Engineer: A tryptophan sits in a helix on the binding face of this target, a bacterial metallopeptidase family protein.

The target sequence is: MEREEFDLIVEQCWNELPEEWKKELEEANISYEIIDLATNEIAAKAGTSPWNLLGLFSGVPKTVRHKGFEPMAFPDRITVFRLPIMSRVFDIENLRKTIKHVLYHEIGHYFGLSEDELRQAQGDPL

The starting minibinder is: GLEEAARRVVEAHDRVIDRQKSGPQALENAKRKGRSPRQVRAVEIIAVAALEEAIKDLALKIRQLREEAVREALGL

This is the structural model for those sequences.
């Protein structure tokens, strides 16, 4: 699947997020980005390898944000990794499901939820 | 296939029901663990969203099977 088509599907999934979340993320100046593959350094910091990293929340959880200081070099972001996702899905319906699963998971980290809490609420991807 | 999609709906529904049945207890447990009401709300939103996606997946698989059966019957 071409990058442009993948990007459109991610945008659609983002727009379908609950309105209360979209409002909060806008107010927190958090957006998403799409990257083909994580670097080895980024994946290692996440405790995995590049091909196993489907998404990432990069930033300060809501509960610890500092007033009056904004990160100038790297704003908080939710990253969707295209190539690992595409390697696991073979049709558009499963692709949308997987992208939504990834988005909800990483936004859960923004709220400070652990991997265990997310797994218990969300189940396994795919 | 269809059976797997149905199983996922049942499992996702069970997760939502577990969250709702333990509503007052879940809040009390969250306070004991130091979790905020916002985190409890986020967990519920995530569980409900997973159920909605599982239902959509099952519905799409049912629709695809019906369309294949119609094409087969018509020789298309």
């Amino acid at each position: 699947m071409e990058r442009e088509e993948f990007d459109l599907i991610v945008e659609q999934c983002w727009n379908e997020l609950p309105e209360e979340w979209k409002k909060e993320l806008e107010e927190a100046n958090i957006s998403y980005e799409i990257i083909d593959l994580a670097t080895n350094e980024i994946a290692a910091k996440a405790g995995t390898s590049p091909w196993n990293l489907l998404g990432l929340f990069s930033g300060v959880p809501k509960t610890v944000r500092h007033k009056g200081f904004e990160p100038m070099a790297f704003p908080d972001r939710i990253t969707v990794f295209r190539l690992p996702i595409m390697s696991r899905v073979f049709d558009i319906e499963n692709l949308r499901k997987t992208i939504k699963h990834v988005l909800y998971h990483e936004i859960g980290h923004y709220f400070g939820l652990s991997e265990d809490e997310l797994r218990q609420a969300q189940g396994d991807p795919l | 296939g269809l059976e797997e999609a149905a199983r996922r709906v049942v499992e996702a529904h069970d997760r939502v029901i577990d969250r709702q049945k333990s509503g007052p207890q879940a809040l009390e447990n969250a306070k004991r663990k130091g979790r905020s009401p916002r985190q409890v709300r986020a967990v519920e939103i995530i569980a409900v969203a997973a159920l909605e996606e599982a239902i959509k997946d099952l519905a799409l698989k049912i629709r695809q099977l019906r369309e294949e059966a119609v094409r087969e019957a018509l020789g298309l």

How do they meet?

Analyst: The binder's second helix lies across that residue, target Trp21, and nearby Phe111, Leu113 and Ala121, with charged pairs toward either end. All structures and outcomes here are computed, with each effect reflecting how a structure prediction rates the interface rather than a measurement.

Engineer: With the starting design as the reference, what does the binder swap p.Leu60Val do?

Analyst: Predicted binding is unchanged. Leu60, in the second helix, rests against target Glu93, and the shorter valine loses that contact, which appears dispensable.

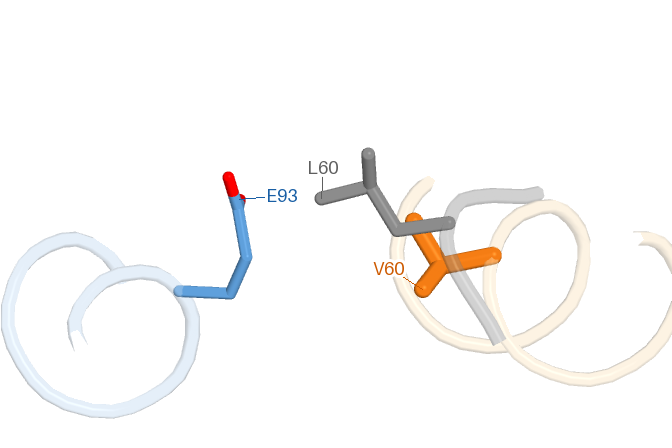
The p.Leu60Val swap beside target Glu93, with the old side chain gray, the new one orange and target residues blue. In every panel, a dashed line is a polar contact in that particular model; the discussion ignores those that don't recur across predictions.

Engineer: And p.Asp18Glu?

Analyst: It leaves predicted binding the same. Neither acid makes lasting contact with the target from this first-helix position.

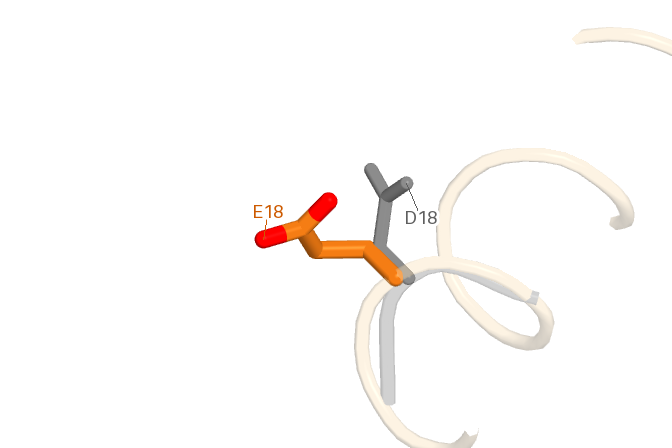
The p.Asp18Glu swap, with no target residue close enough to draw.

Engineer: What about p.Glu53Gln?

Analyst: Predicted binding holds steady. Glu53, in the second helix, forms a salt bridge with target Lys100, while neutral glutamine leans on target Lys97 instead. Binder Arg15 gains a hydrogen bond to the backbone of target Gln120, which may compensate.

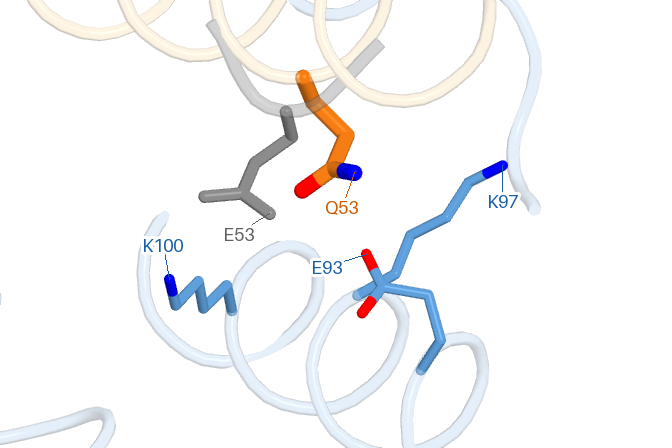
The p.Glu53Gln swap with target Glu93, Lys97 and Lys100.

Engineer: How does p.Arg19His/p.Ala50Gly/p.Lys56His/p.Asp57Gln fare?

Analyst: Predicted binding is about the same. His19, in the first helix, grazes target Gln120 and Ala121, and Gly50 loses alanine's contact with target Gln122. His56 removes a positive charge near target Lys100 and hydrogen-bonds to target Glu93. Gln57 still touches target Lys97, but the salt bridges at binder positions 53 and 57 both go. Gains and losses may cancel.

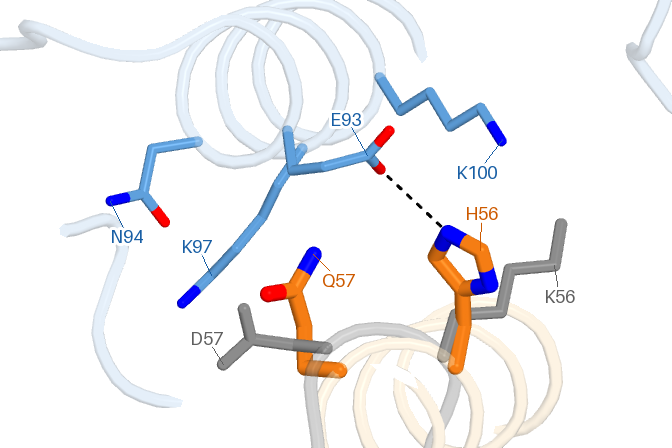
The p.Asp57Gln and p.Lys56His swaps with target Glu93, Asn94, Lys97 and Lys100.

Engineer: What happens with p.Ile46Phe?

Analyst: It is predicted to destabilize the complex severely, leaving no reliable binding arrangement. Ile46 sits at the center of the interface, against target Trp21, Ala121 and Gln122. Phenylalanine is also hydrophobic, so the likely problem is shape: a broad, rigid ring where a compact branched chain fits.

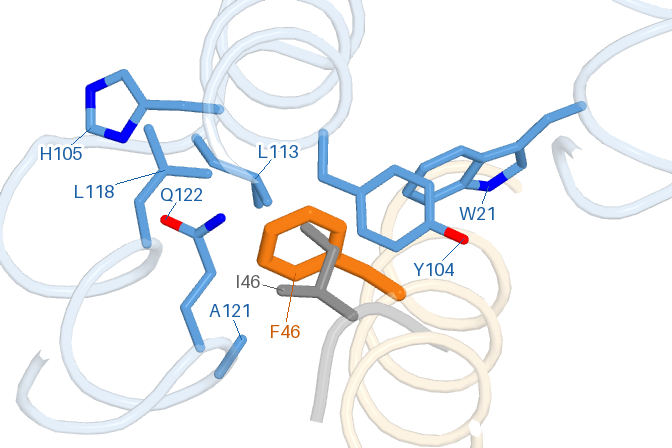
The p.Ile46Phe swap among target residues including Trp21, Tyr104, Leu113 and Ala121.

Engineer: And the mutant p.Arg15Lys/p.Arg35Phe/p.Ile45Pro/p.Leu60Ile?

Analyst: Predicted binding is far weaker, and the binder's placement is uncertain. In the reference, Arg15 touches target Ala121, loop residue Arg35 pairs with target Glu117, Ile45 covers target Glu20 and Trp21, and Leu60 meets target Glu93. Phenylalanine cannot form a salt bridge and proline may distort the second helix, but no single swap can be blamed.

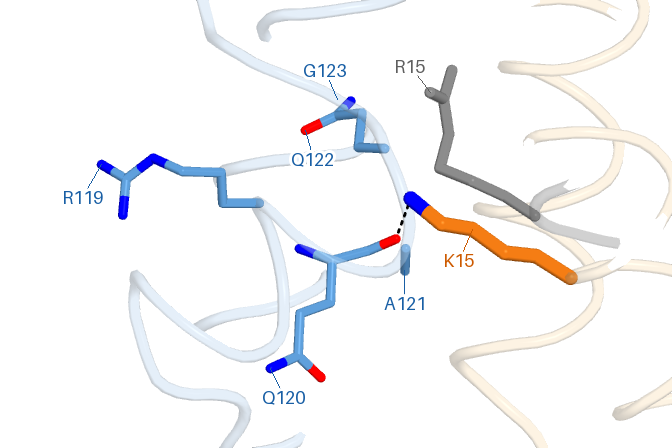
The p.Arg15Lys swap beside the target stretch from Arg119 to Gly123.

Engineer: What about p.Arg15Thr?

Analyst: Predicted binding is unchanged. Arginine lies against target Ala121, whereas threonine only brushes it and Gln120. The salt bridge from binder Asp57 to target Lys97 also drops out, so neither contact seems essential.

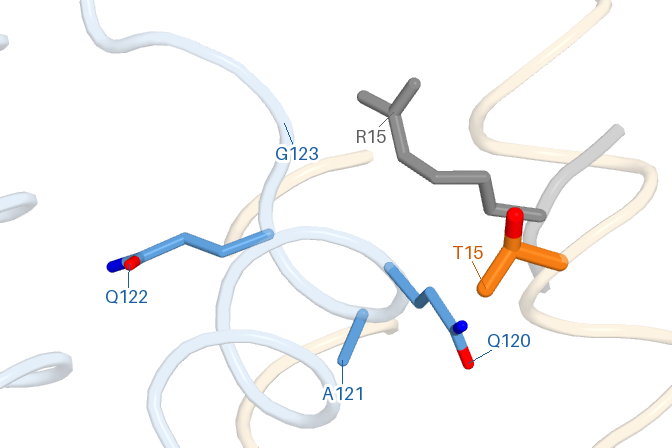
The p.Arg15Thr swap with target Gln120, Ala121, Gln122 and Gly123.

Engineer: How about p.Arg19Tyr/p.Ile45Val/p.Ile46His/p.Leu60Arg?

Analyst: Predicted binding is sharply reduced, with no dependable arrangement to inspect. Both isoleucines that cover target Trp21 change, one shrinking and the other becoming a polar ring. His46 is a plausible culprit given the phenylalanine result, though the other swaps may contribute.

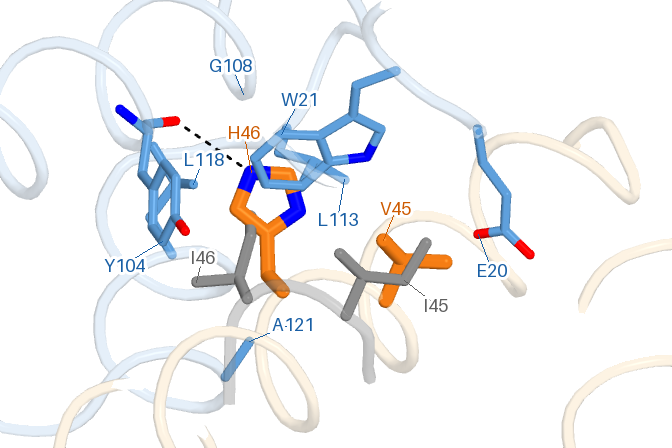
The p.Ile46His and p.Ile45Val swaps among target residues including Glu20, Trp21, Tyr104 and Leu113.

Engineer: What comes of p.Arg15Thr/p.Arg19Trp/p.Arg35Leu/p.Ile45Trp?

Analyst: This mutant has weaker predicted binding. Thr15 still touches target Ala121, and Trp19 finds no steady partner. Leu35 reaches target Glu117 but cannot pair with its charge, while Trp45 keeps target Trp21 and trades Glu20 for Pro18. Since Thr15 is tolerated alone, the lost bridge or the bulky ring at 45 seems a likelier cause.

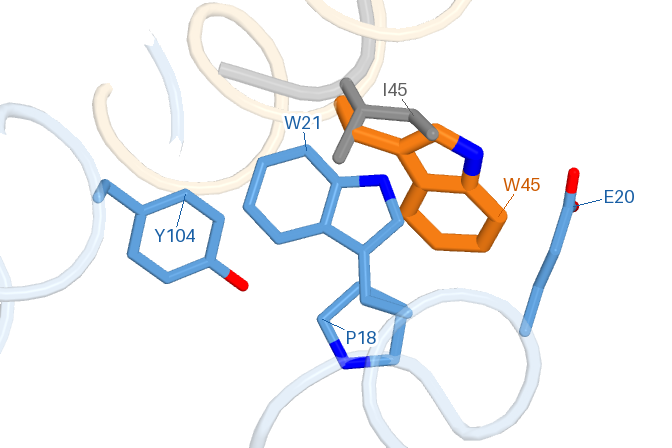
The p.Ile45Trp swap with target Pro18, Glu20, Trp21 and Tyr104.

Engineer: And p.Glu53Met?

Analyst: There is no real change in predicted binding. Methionine gives up the salt bridge to target Lys100 but lies along that lysine and Lys97, probably against their hydrocarbon stems. As with glutamine, position 53 manages without a charge.

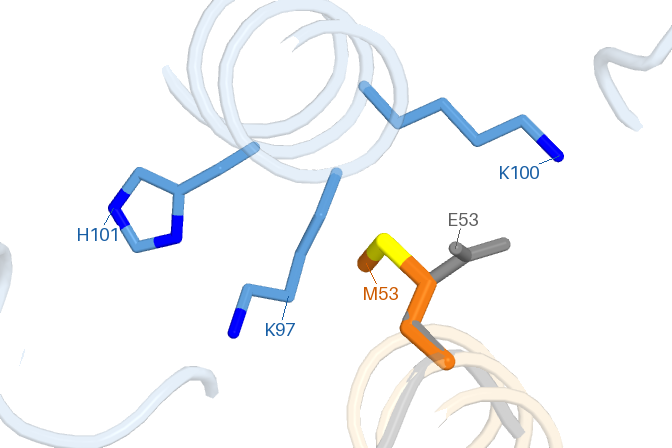
The p.Glu53Met swap with target Lys97, Lys100 and His101.

Engineer: What does p.Ala42Asp/p.Val43Ala/p.Ala50Thr/p.Asp57Asn do?

Analyst: It is predicted to destabilize the complex greatly. Positions 42, 43 and 50 in the second helix keep their target partners, Phe111, Leu113 and Gln122 respectively. However, Asp42 puts a charge against an aromatic ring, and Ala43 offers less hydrophobic surface. Asn57 exchanges the bridge to target Lys97 for a hydrogen bond to target Asn94. A poorer hydrophobic match may explain the loss, though no swap is isolated.

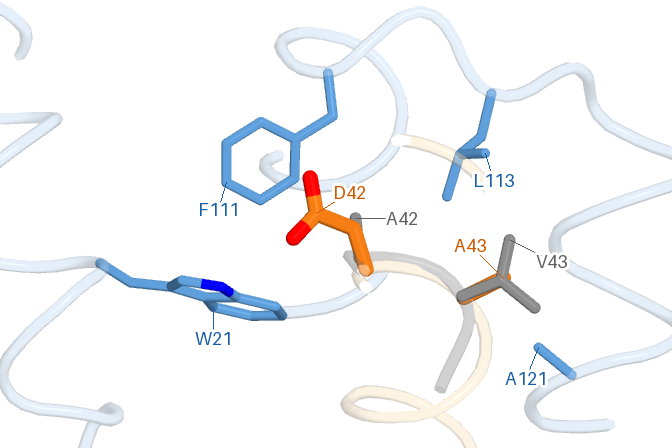
The p.Ala42Asp and p.Val43Ala swaps with target Trp21, Phe111, Leu113 and Ala121.

Engineer: What about p.Gln64Glu?

Analyst: Predicted binding stays level. Position 64 lies farther along the second helix, where neither side chain steadily touches the target.

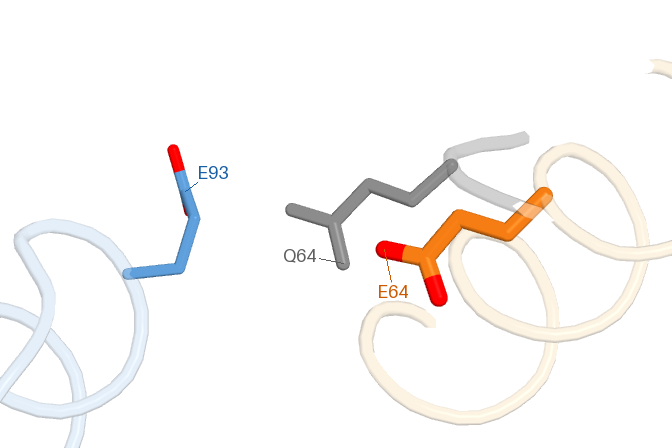
The p.Gln64Glu swap with target Glu93.

Engineer: How does p.Ala42Gln/p.Val43Pro/p.Ala47Leu/p.Ala50Ile turn out?

Analyst: Predicted binding is reduced, and the binder shifts. Gln42 and Pro43 still meet target Phe111 and Leu113. Leu47 touches target Leu113 instead of Ala121, and Ile50 spreads across target Tyr104, Ala121 and Gln122. Binder Arg35 loses target Glu117. Added bulk and a helical proline could both unseat the helix.

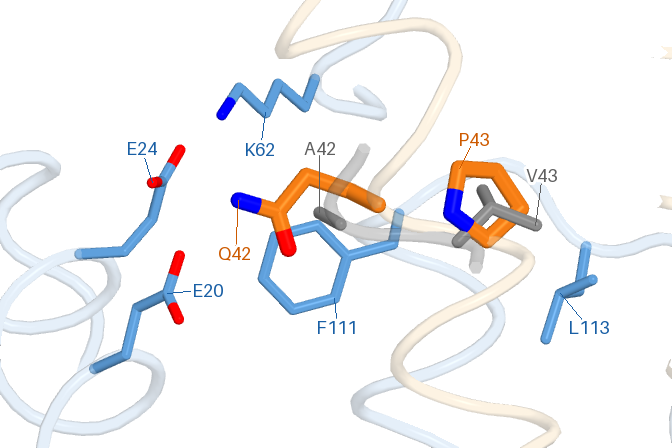
The p.Ala42Gln and p.Val43Pro swaps with target Glu20, Glu24, Lys62, Phe111 and Leu113, the old binder overlaid on the new pose.

Engineer: And p.Ala42Ile?

Analyst: Predicted binding is stronger. Alanine touches only target Phe111, while isoleucine also reaches Trp21, plausibly filling hydrophobic space between the rings. Binder Arg38 takes over from Arg41 in pairing with target Glu20. This mutant becomes the reference.

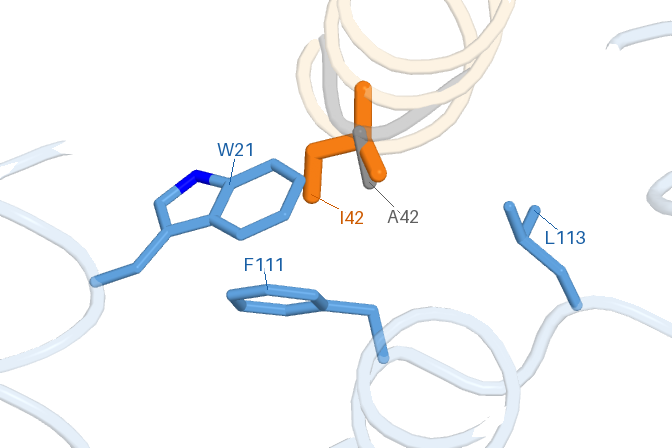
The p.Ala42Ile swap with target Trp21, Phe111 and Leu113.

Engineer: What does p.Ala47Val do on that background?

Analyst: It is predicted to stabilize the complex. Valine keeps alanine's partner, target Ala121, and may fit against it more snugly. The first helix's contacts also change: Arg15 leaves target Ala121 and Gln122, while Arg19 hydrogen-bonds to the former's backbone and rests on the latter. The reference now carries Ile42 and Val47.

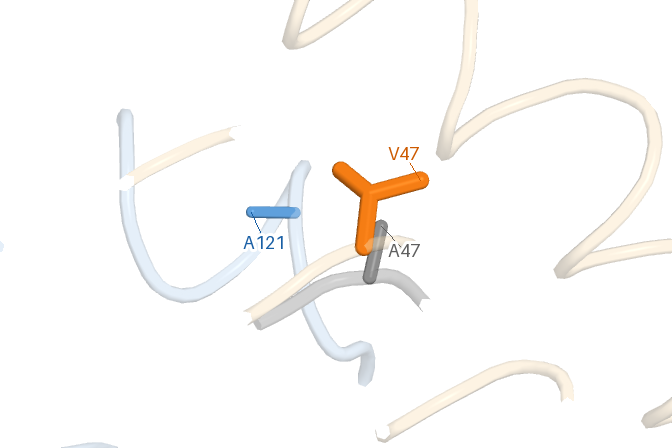
The p.Ala47Val swap with target Ala121.

Engineer: How about p.Ala49His?

Analyst: Predicted binding is unchanged. Both side chains lie against target Tyr104, so this second-helix position seems to have room for a ring. Binder Glu53 loses its bridge to target Lys100.

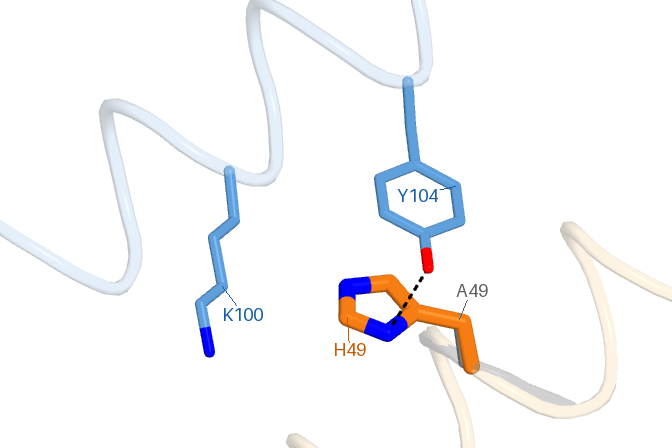
The p.Ala49His swap with target Lys100 and Tyr104.

Engineer: And p.Val70Ile?

Analyst: That leaves predicted binding where it is. Near the end of the second helix, neither residue engages the target.

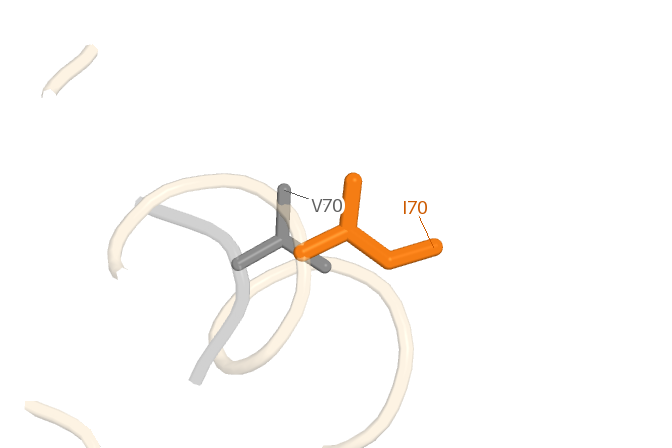
The p.Val70Ile swap, with no target residue near enough to show.

Engineer: What happens with p.Asp18Glu/p.Ile42Ala/p.Asp57Glu/p.Gln64Arg?

Analyst: Predicted binding is improved, and this mutant becomes the reference. Ala42 keeps target Phe111 but gives up Trp21, while binder Ile45 gains contact with target Glu20. Glu57 retains the bridge to target Lys97, perhaps at a more comfortable reach. Glu18 and Arg64 have no steady target partners. The contacts don't clearly explain the gain, but Ile42 is evidently not required in this combination.

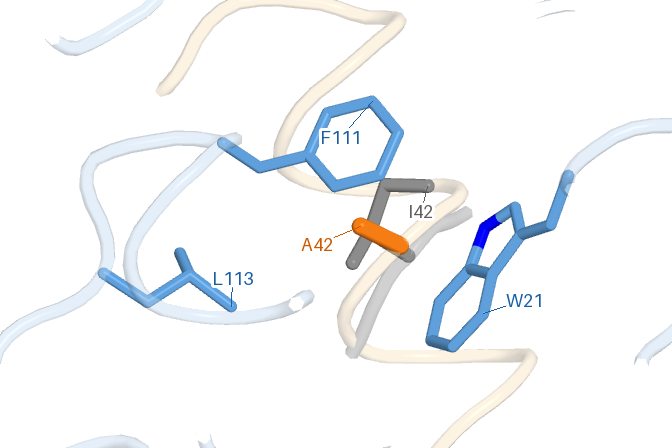
The p.Ile42Ala swap with target Trp21, Phe111 and Leu113.

Engineer: Which design is best overall?

Analyst: That last one, which differs from the start by p.Asp18Glu/p.Ala47Val/p.Asp57Glu/p.Gln64Arg. Its predicted binding is far stronger than the starting design's, and its interface is modelled with confidence.

Its sequence is: GLEEAARRVVEAHDRVIERQKSGPQALENAKRKGRSPRQVRAVEIIVVAALEEAIKELALKIRRLREEAVREALGL

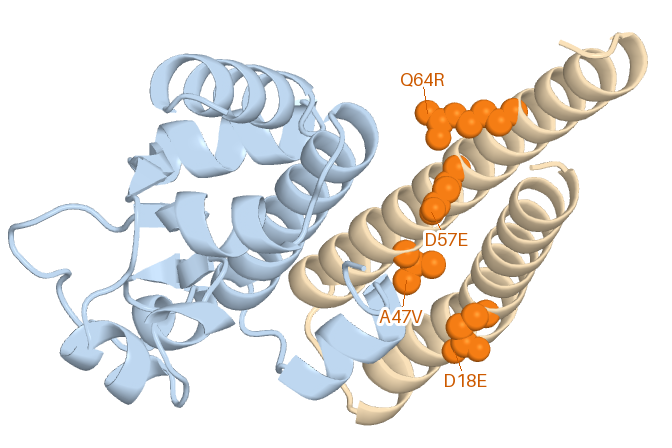
The final complex, with the target pale blue, the binder pale orange and side chains that differ from the start as orange spheres.

Engineer: So what does this target want from a binder?

Analyst: The predictions favor an unbroken helix with compact hydrophobic side chains at its center. That means Ile46 against target Trp21, Ala121 and Gln122, Ile45 on target Glu20 and Trp21, Val43 on target Leu113, and Val47 on target Ala121. Position 42 suits alanine or isoleucine against target Phe111, and small residues serve at 49 and 50, though 49 also accepts histidine.

Around that core, the best design pairs Arg35, Arg38 and Arg41 with target Glu117, Glu24 and Glu20, while Gln39 and Arg19 hydrogen-bond to the target backbone. Glu53 and Glu57 meet target Lys100 and Lys97, although that end tolerates neutral replacements.

The clearest thing to avoid is a ring at 46. Prolines in the contact helix, aspartate at 42, tryptophan at 45 and loss of Arg35 are also disfavored, with less certainty, because each appears only alongside other swaps.